# Editing a minibinder against a bacterial N-acetyltransferase domain protein

The target is a bacterial N-acetyltransferase domain-containing protein, and the sequence here may be just one domain of it. The binding site combines a helical surface with neighbouring loops and the end of the chain.

Target sequence: MITNDSSFQVSTDQSRLDIPMIYRFLSEQSTWAVGISRPIVERAIENSLCFGGYLDGRQIAFARVITDYATFANLVDMFVVPEYRGNGYGKQLIGVMLRHPSLQKLRHFTLATTDSHELFTRFGFTPPLRPETLMERYFPNIYLS

Starting minibinder, 63 residues: HPMTRAEKQAEAARIIAEFREARSPLFDEAESYPKGSPEFEAVMDRIDEVDEVYRKILRELLA

Two binder helices face the site. Helix 1 runs past the target's Tyr23, Arg24, Ser27 and Glu28, while helix 2 stretches from the target's Pro20 and Arg38 to its Leu144. Each trial edits the working design, meaning the best so far, and is judged against it. All structures and outcomes are computed, not measured, and may be mistaken.

## Trial 1: L58M

The binder's Leu58, on helix 2, rests against the target's Leu144.

Q: What is the expected effect of L58M on binding?

A: Essentially none is predicted. Methionine touches the same leucine, though the binder's Arg59 loses its hydrogen bond to that residue's backbone. One medium-sized hydrophobic side chain seems to stand in for another. The working design is unchanged.

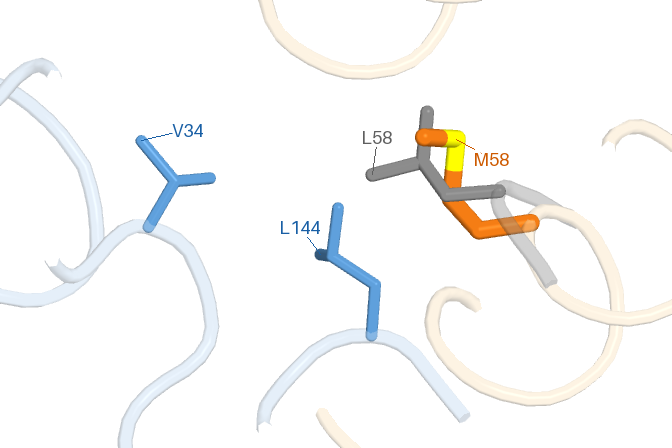
L58M beside target Val34 and Leu144, with the old side chain gray, the new one orange and target residues blue. The close-ups each come from a single predicted structure, whose polar contacts are dashed; the text goes by what most predictions agree on, which may be fewer bonds.

## Trial 2: R20K and L58M

L58M returns opposite the target's Leu144, joined by an edit to helix 1's Arg20, which lies against the target's Glu28.

Q: Is binding preserved with R20K and L58M?

A: Preserved and improved, the prediction says, so both edits carry forward. Lys20 keeps the contact and adds a hydrogen bond to the target's Glu28 backbone. Met58 stays against its leucine, and helix 2 gains contacts with the target's Asn141 and Ser145. Since L58M alone is neutral, R20K probably supplies the gain, by itself or in combination.

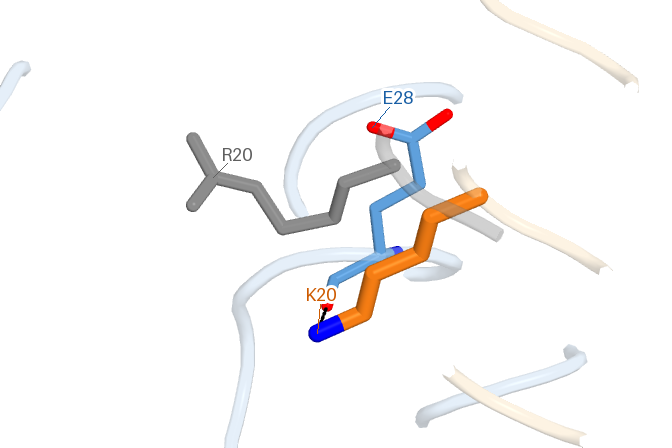
R20K beside target Glu28.

## Trial 3: D48N

Asp48, on binder helix 2, forms a salt bridge with the target's Arg38.

Q: What is the verdict on D48N?

A: Unfavourable: predicted binding goes down, and Asp48 stays. Asparagine finds no steady partner, and the binder's Asp45 also loses its bridge to the same arginine. The two side chains are similar in size, so the missing negative charge is the likely cause.

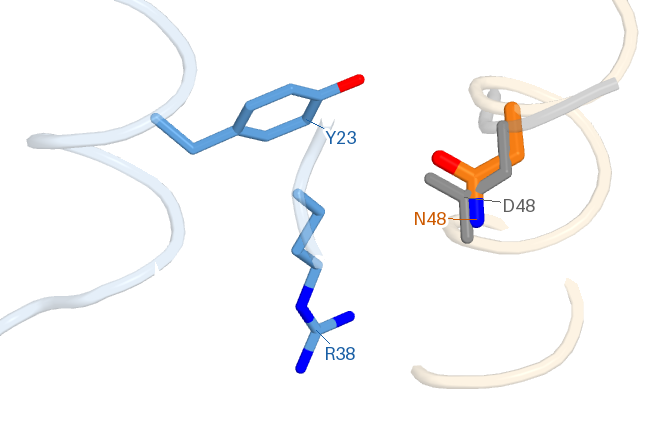
D48N with target Tyr23 and Arg38.

## Trial 4: M44Q

One turn earlier on helix 2, Met44 nestles against the target's Tyr23 and Arg38.

Q: Should I worry about what M44Q does to binding?

A: Yes, binding is predicted to worsen sharply, and the edit is dropped. The variant cannot be placed reliably on the target, so its contacts are unknown. Glutamine has a similar reach, but its polar amide probably suits this greasy contact poorly.

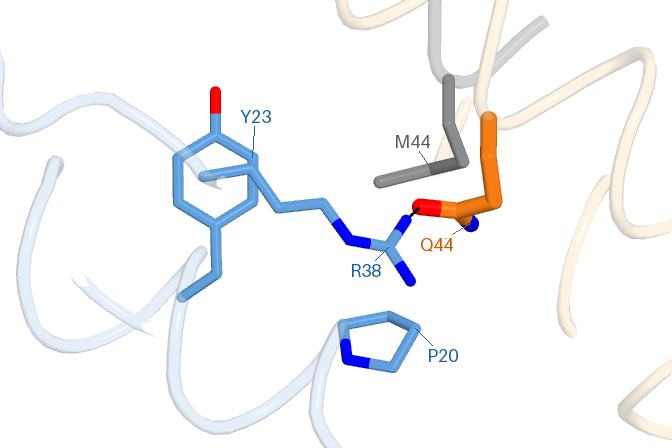
M44Q with target Pro20, Tyr23 and Arg38.

## Trial 5: I47M

The binder's Ile47, also on helix 2, leans on the target's Tyr23.

Q: In short, how is I47M expected to affect binding?

A: It is expected to diminish binding greatly, so Ile47 remains. No dependable bound arrangement emerges. Both residues are hydrophobic, which suggests that isoleucine's compact, branched shape matters here.

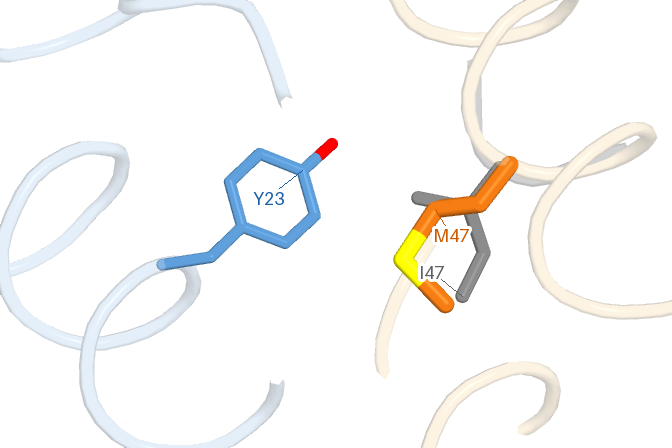
I47M next to target Tyr23.

## Trial 6: A30V and D51S

Ala30, on helix 1, has no steady target contact. Asp51, on helix 2, hydrogen-bonds to the target's Tyr23.

Q: Does binding hold up with A30V and D51S?

A: Yes, and it is predicted to improve, so both edits join the working design. Val30 reaches the target's Pro20, and Ser51 keeps the hydrogen bond. The binder's Ser24 gains a hydrogen bond to the target's Arg24, while its Lys35 trades a salt bridge with target Asp18 for a backbone bond to target Leu17. Covering the proline may help, as may shedding a charge beside the tyrosine, but neither edit is tested alone.

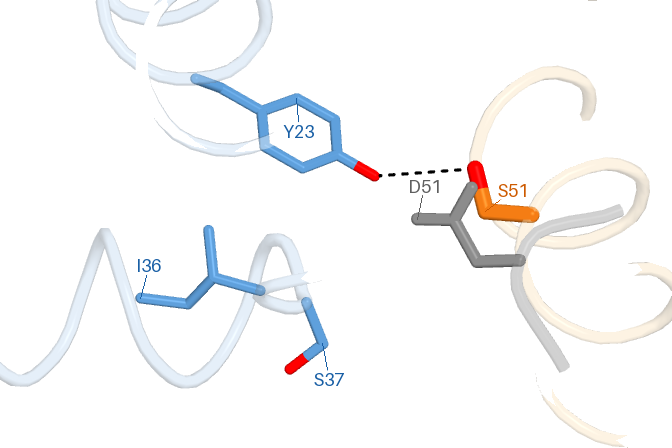
D51S with target Tyr23, Ile36 and Ser37.

## Trial 7: F19Y and R23A

On helix 1, Phe19 only grazes the target's Ser27 and Glu28. The binder's Arg23 hydrogen-bonds to the target's Tyr23 and Ser27 and forms a salt bridge with its Glu28.

Q: How would you judge F19Y with R23A?

A: Very unfavourable: modelled binding falls steeply, and neither edit is kept. Tyr19 hydrogen-bonds to the target's Ser27 and touches its Val34, but Ala23 holds on to nothing. Losing the arginine's polar network plausibly outweighs the new contacts, though the two effects cannot be separated.

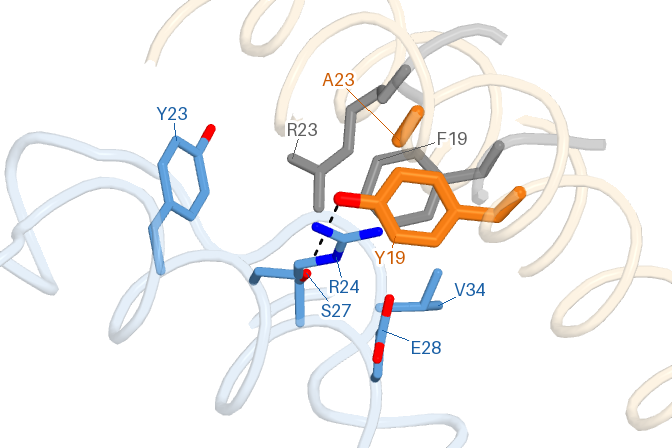
F19Y and R23A with target Tyr23, Arg24, Ser27, Glu28 and Val34.

## Trial 8: F19K

The binder's Phe19, still skimming the target's Ser27 and Glu28, now changes alone.

Q: Is F19K any cause for concern?

A: No, it is predicted to enhance binding, and it carries forward. Lys19 merely brushes the target's Gly35. Elsewhere, the binder's Arg55 gains a backbone hydrogen bond to target Ser145, and its Ser51 loses the bond to target Tyr23. The local contacts do not explain the gain, though lysine may suit a lightly buried spot near an acidic residue.

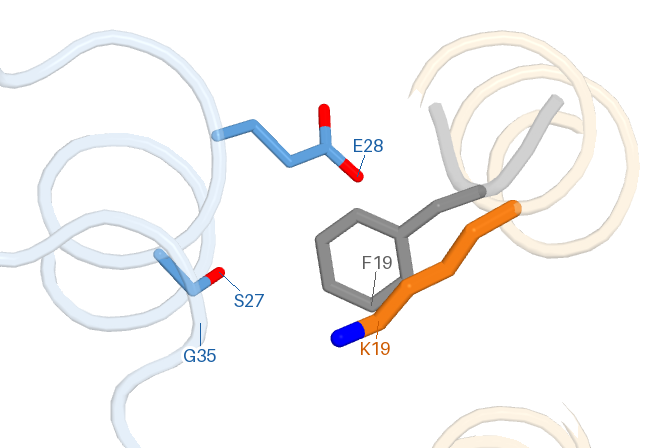
F19K with target Ser27, Glu28 and Gly35.

## Trial 9: M58W

Met58, toward the end of helix 2, sits against the target's Leu144.

Q: What should we expect from M58W?

A: A large drop in predicted binding, so Met58 stays. Tryptophan still touches the leucine and even hydrogen-bonds to its backbone, while the binder's Arg55 no longer lies against target Ser145. These changes hardly explain so large a loss. Since leucine and methionine both fit, the ring may simply be too bulky.

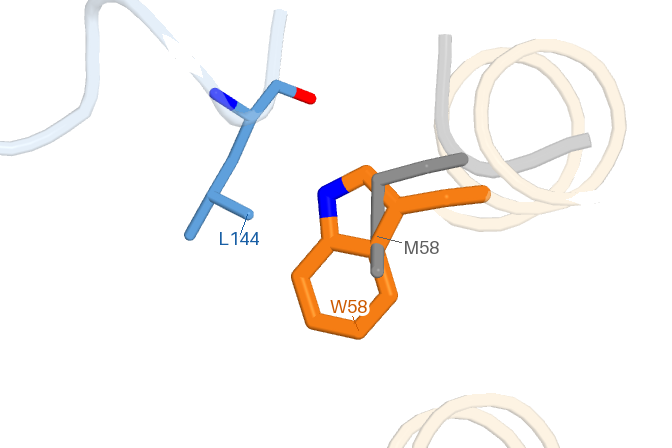
M58W beside target Leu144.

## Trial 10: M44W

In the current working design, Met44 touches the target's Pro20 and Arg38.

Q: Is binding preserved in the M44W variant?

A: No, it is predicted to be reduced, and the edit is set aside. Trp44 spreads across the target's Ile19, Pro20, Tyr23 and Arg38. However, the binder's Asp45 loses its salt bridge to that arginine, and its Glu31 comes close to the like-charged target Asp18. The large ring may nudge the binder out of position.

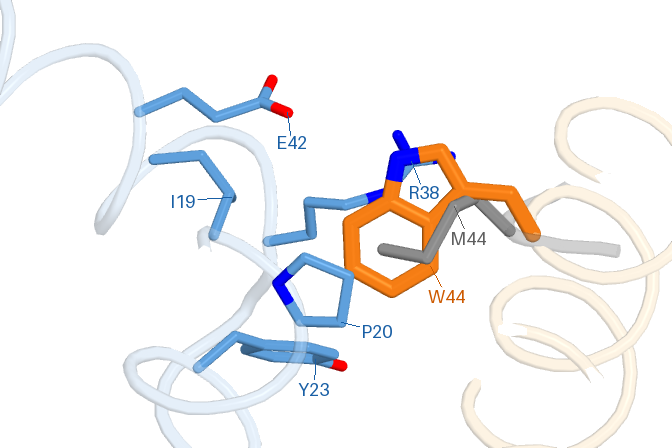
M44W among target Ile19, Pro20, Tyr23, Arg38 and Glu42.

## Trial 11: M44F and L62I

The binder's Met44 again starts against target Pro20 and Arg38. Leu62, at the tip of helix 2, just brushes target Leu144.

Q: What verdict do M44F and L62I earn?

A: Unfavourable: computed binding declines, and both are discarded. Phe44 reaches the same residues as tryptophan, and the binder's Glu31 again approaches target Asp18. Ile62 has no lasting contact. The resemblance suggests that rings fit poorly at position 44, although L62I may share the blame.

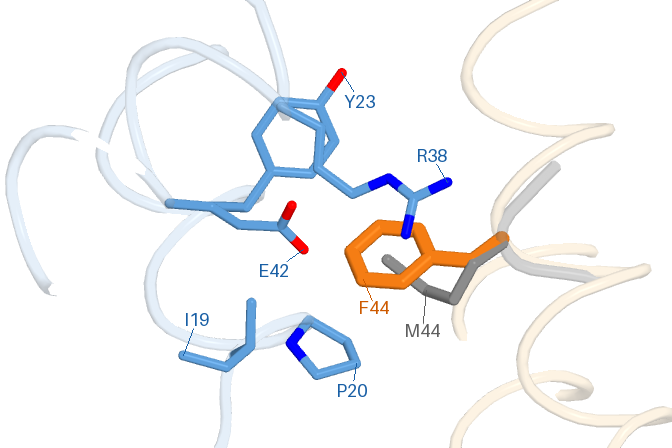
M44F among target Ile19, Pro20, Tyr23, Arg38 and Glu42.

## Trial 12: M44E

This edit puts an acid in place of the binder's Met44, which contacts target Pro20 and Arg38.

Q: Should M44E make me nervous about binding?

A: Yes, predicted binding is far worse, and Met44 is retained. No trustworthy placement emerges, despite the nearby positive charge. As with glutamine, the likely cost is stripping water from a polar group to put it in a hydrophobic contact.

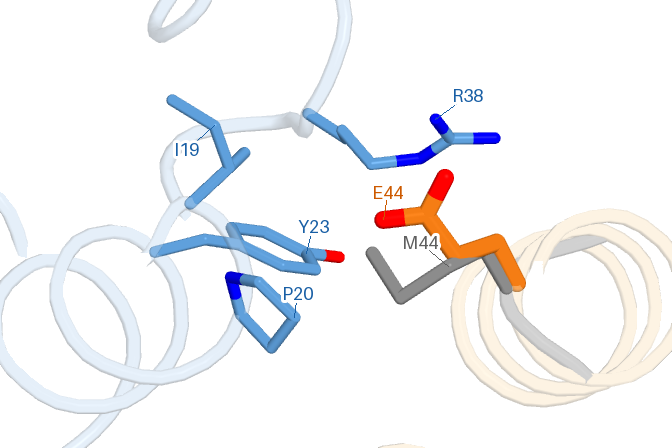
M44E, laid onto the earlier design's pose, with target Ile19, Pro20, Tyr23 and Arg38.

## Trial 13: S24D and F40Y

Ser24, on helix 1, hydrogen-bonds to the target's Arg24. Phe40, on helix 2, covers the target's Pro20.

Q: What is the expected effect of S24D with F40Y?

A: Binding is expected to weaken greatly, so neither is kept. Asp24 forms a salt bridge with the arginine but also sits near the target's Glu28, while Tyr40 still meets the proline. Charge repulsion or an awkwardly placed hydroxyl could be responsible, and this pair cannot tell us which.

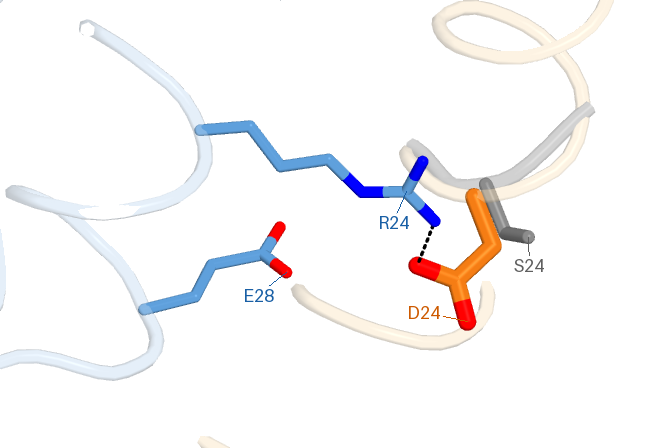
S24D with target Arg24 and Glu28.

## Trial 14: R55E

Arg55, on helix 2, lies along the target's Ser145 and hydrogen-bonds to its backbone.

Q: Is binding maintained with R55E?

A: No, it is predicted to fall, and Arg55 stays. Glutamate only grazes the target's Gly35, although the binder's Leu62 settles against target Leu144. Ser145 ends the modelled target chain, so its terminal carboxylate probably favors a positive hydrogen-bond donor over another acid.

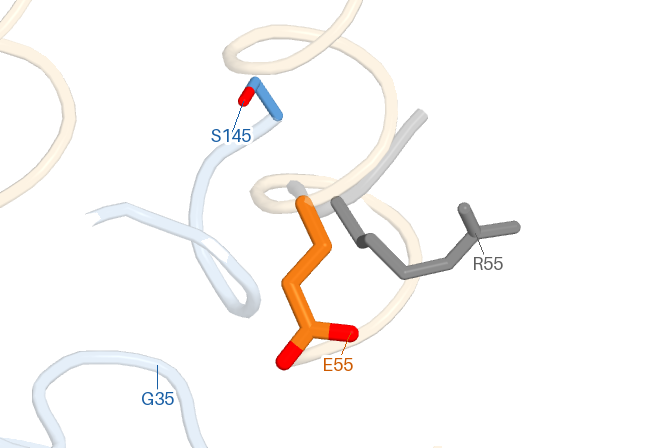
R55E with target Gly35 and Ser145.

## Trial 15: R23M and F27W

The binder's Arg23 bonds to target Tyr23, Ser27 and Glu28. A turn further along helix 1, Phe27 rests on target Pro20, Tyr23 and Arg24.

Q: How do R23M and F27W rate together?

A: Very unfavourably: predicted binding drops a long way, and both are rejected. The binder has no reliable docked position. Methionine cannot reproduce arginine's salt bridge or hydrogen bonds, a plausible cause, but the larger ring may also contribute.

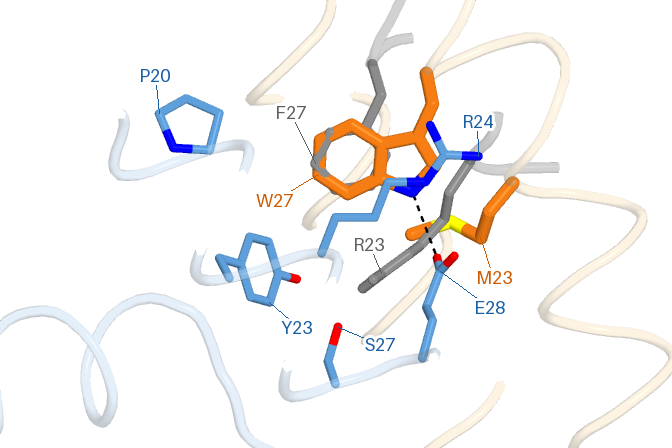
F27W and R23M with target Pro20, Tyr23, Arg24, Ser27 and Glu28.

## Trial 16: F27W

Here only the binder's Phe27 changes, from its seat on target Pro20, Tyr23 and Arg24.

Q: Need I worry about F27W on its own?

A: Yes, binding is predicted to worsen, so Phe27 remains. Tryptophan keeps those partners and hydrogen-bonds to target Glu28, but the binder's Lys20, Ser24 and Val30 each lose a contact. Its bulk may shift helix 1, at a cost that new salt bridges elsewhere do not repay. The loss is milder than in trial 15, implying that R23M does additional harm there.

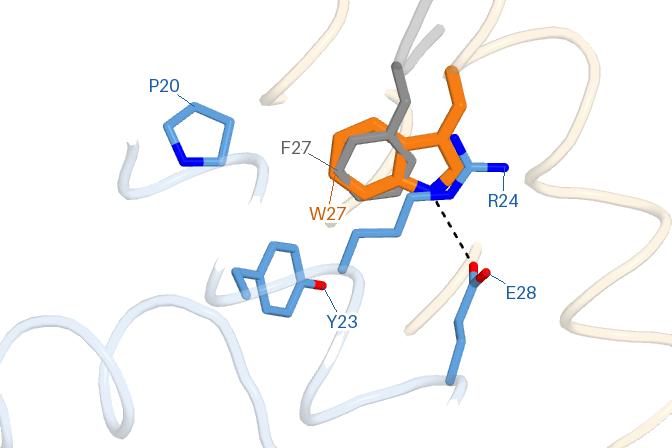
F27W with target Pro20, Tyr23, Arg24 and Glu28.

## Trial 17: F40M

Phe40, early in helix 2, lies over the target's Pro20.

Q: Briefly, what is F40M expected to do?

A: It is expected to enhance binding, and it enters the working design. Met40 keeps the proline contact, which the binder's Phe27 gives up, and the binder's Glu41 gains a salt bridge to target Arg38. A slimmer, flexible side chain may let helix 2 settle more comfortably.

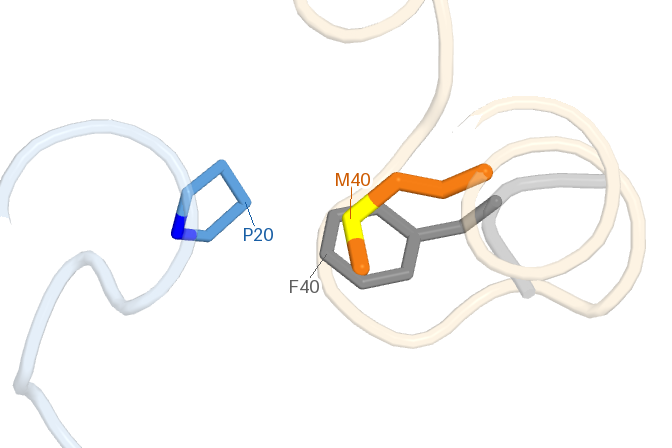
F40M beside target Pro20.

## The resulting design

The best design overall comes from trial 17 and carries F19K, R20K, A30V, F40M, D51S and L58M. Its predicted binding is far better than the starting design's, and its interface is modelled with confidence.

Final sequence: HPMTRAEKQAEAARIIAEKKEARSPLFDEVESYPKGSPEMEAVMDRIDEVSEVYRKIMRELLA

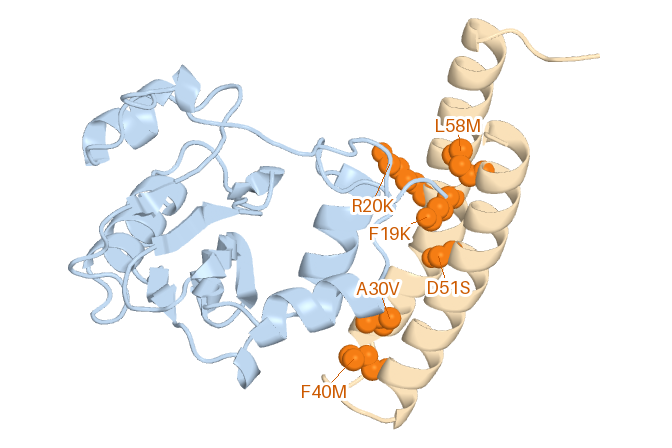
The whole final complex, with the target pale blue, the binder pale orange and side chains that differ from the start as orange spheres.

## What this target wants from a binder

The predictions favor a closely fitted hydrophobic centre over the target's Pro20 and Tyr23, built from the binder's Phe27, Val30, Met40 and Met44, with branched Ile47 alongside. Methionine beats every alternative tried at 44, where polar replacements fare worst.

Around that centre, they favor complementary charges. The binder's Glu41, Asp45 and Asp48 surround target Arg38, and its Arg23 ties together target Tyr23, Ser27 and Glu28. Nearby, lysines suit binder positions 19 and 20, and Ser24 offers target Arg24 an uncharged hydrogen bond. At the target's tail, the binder's Arg55 holds Ser145, while leucine or methionine at binder position 58 covers Leu144.

The predictions argue against removing the charge at binder positions 23 or 48, reversing it at 55, or placing tryptophan at 27, 44 or 58. Each of those tryptophans adds contacts yet lowers predicted binding, so fit appears to count for more than size.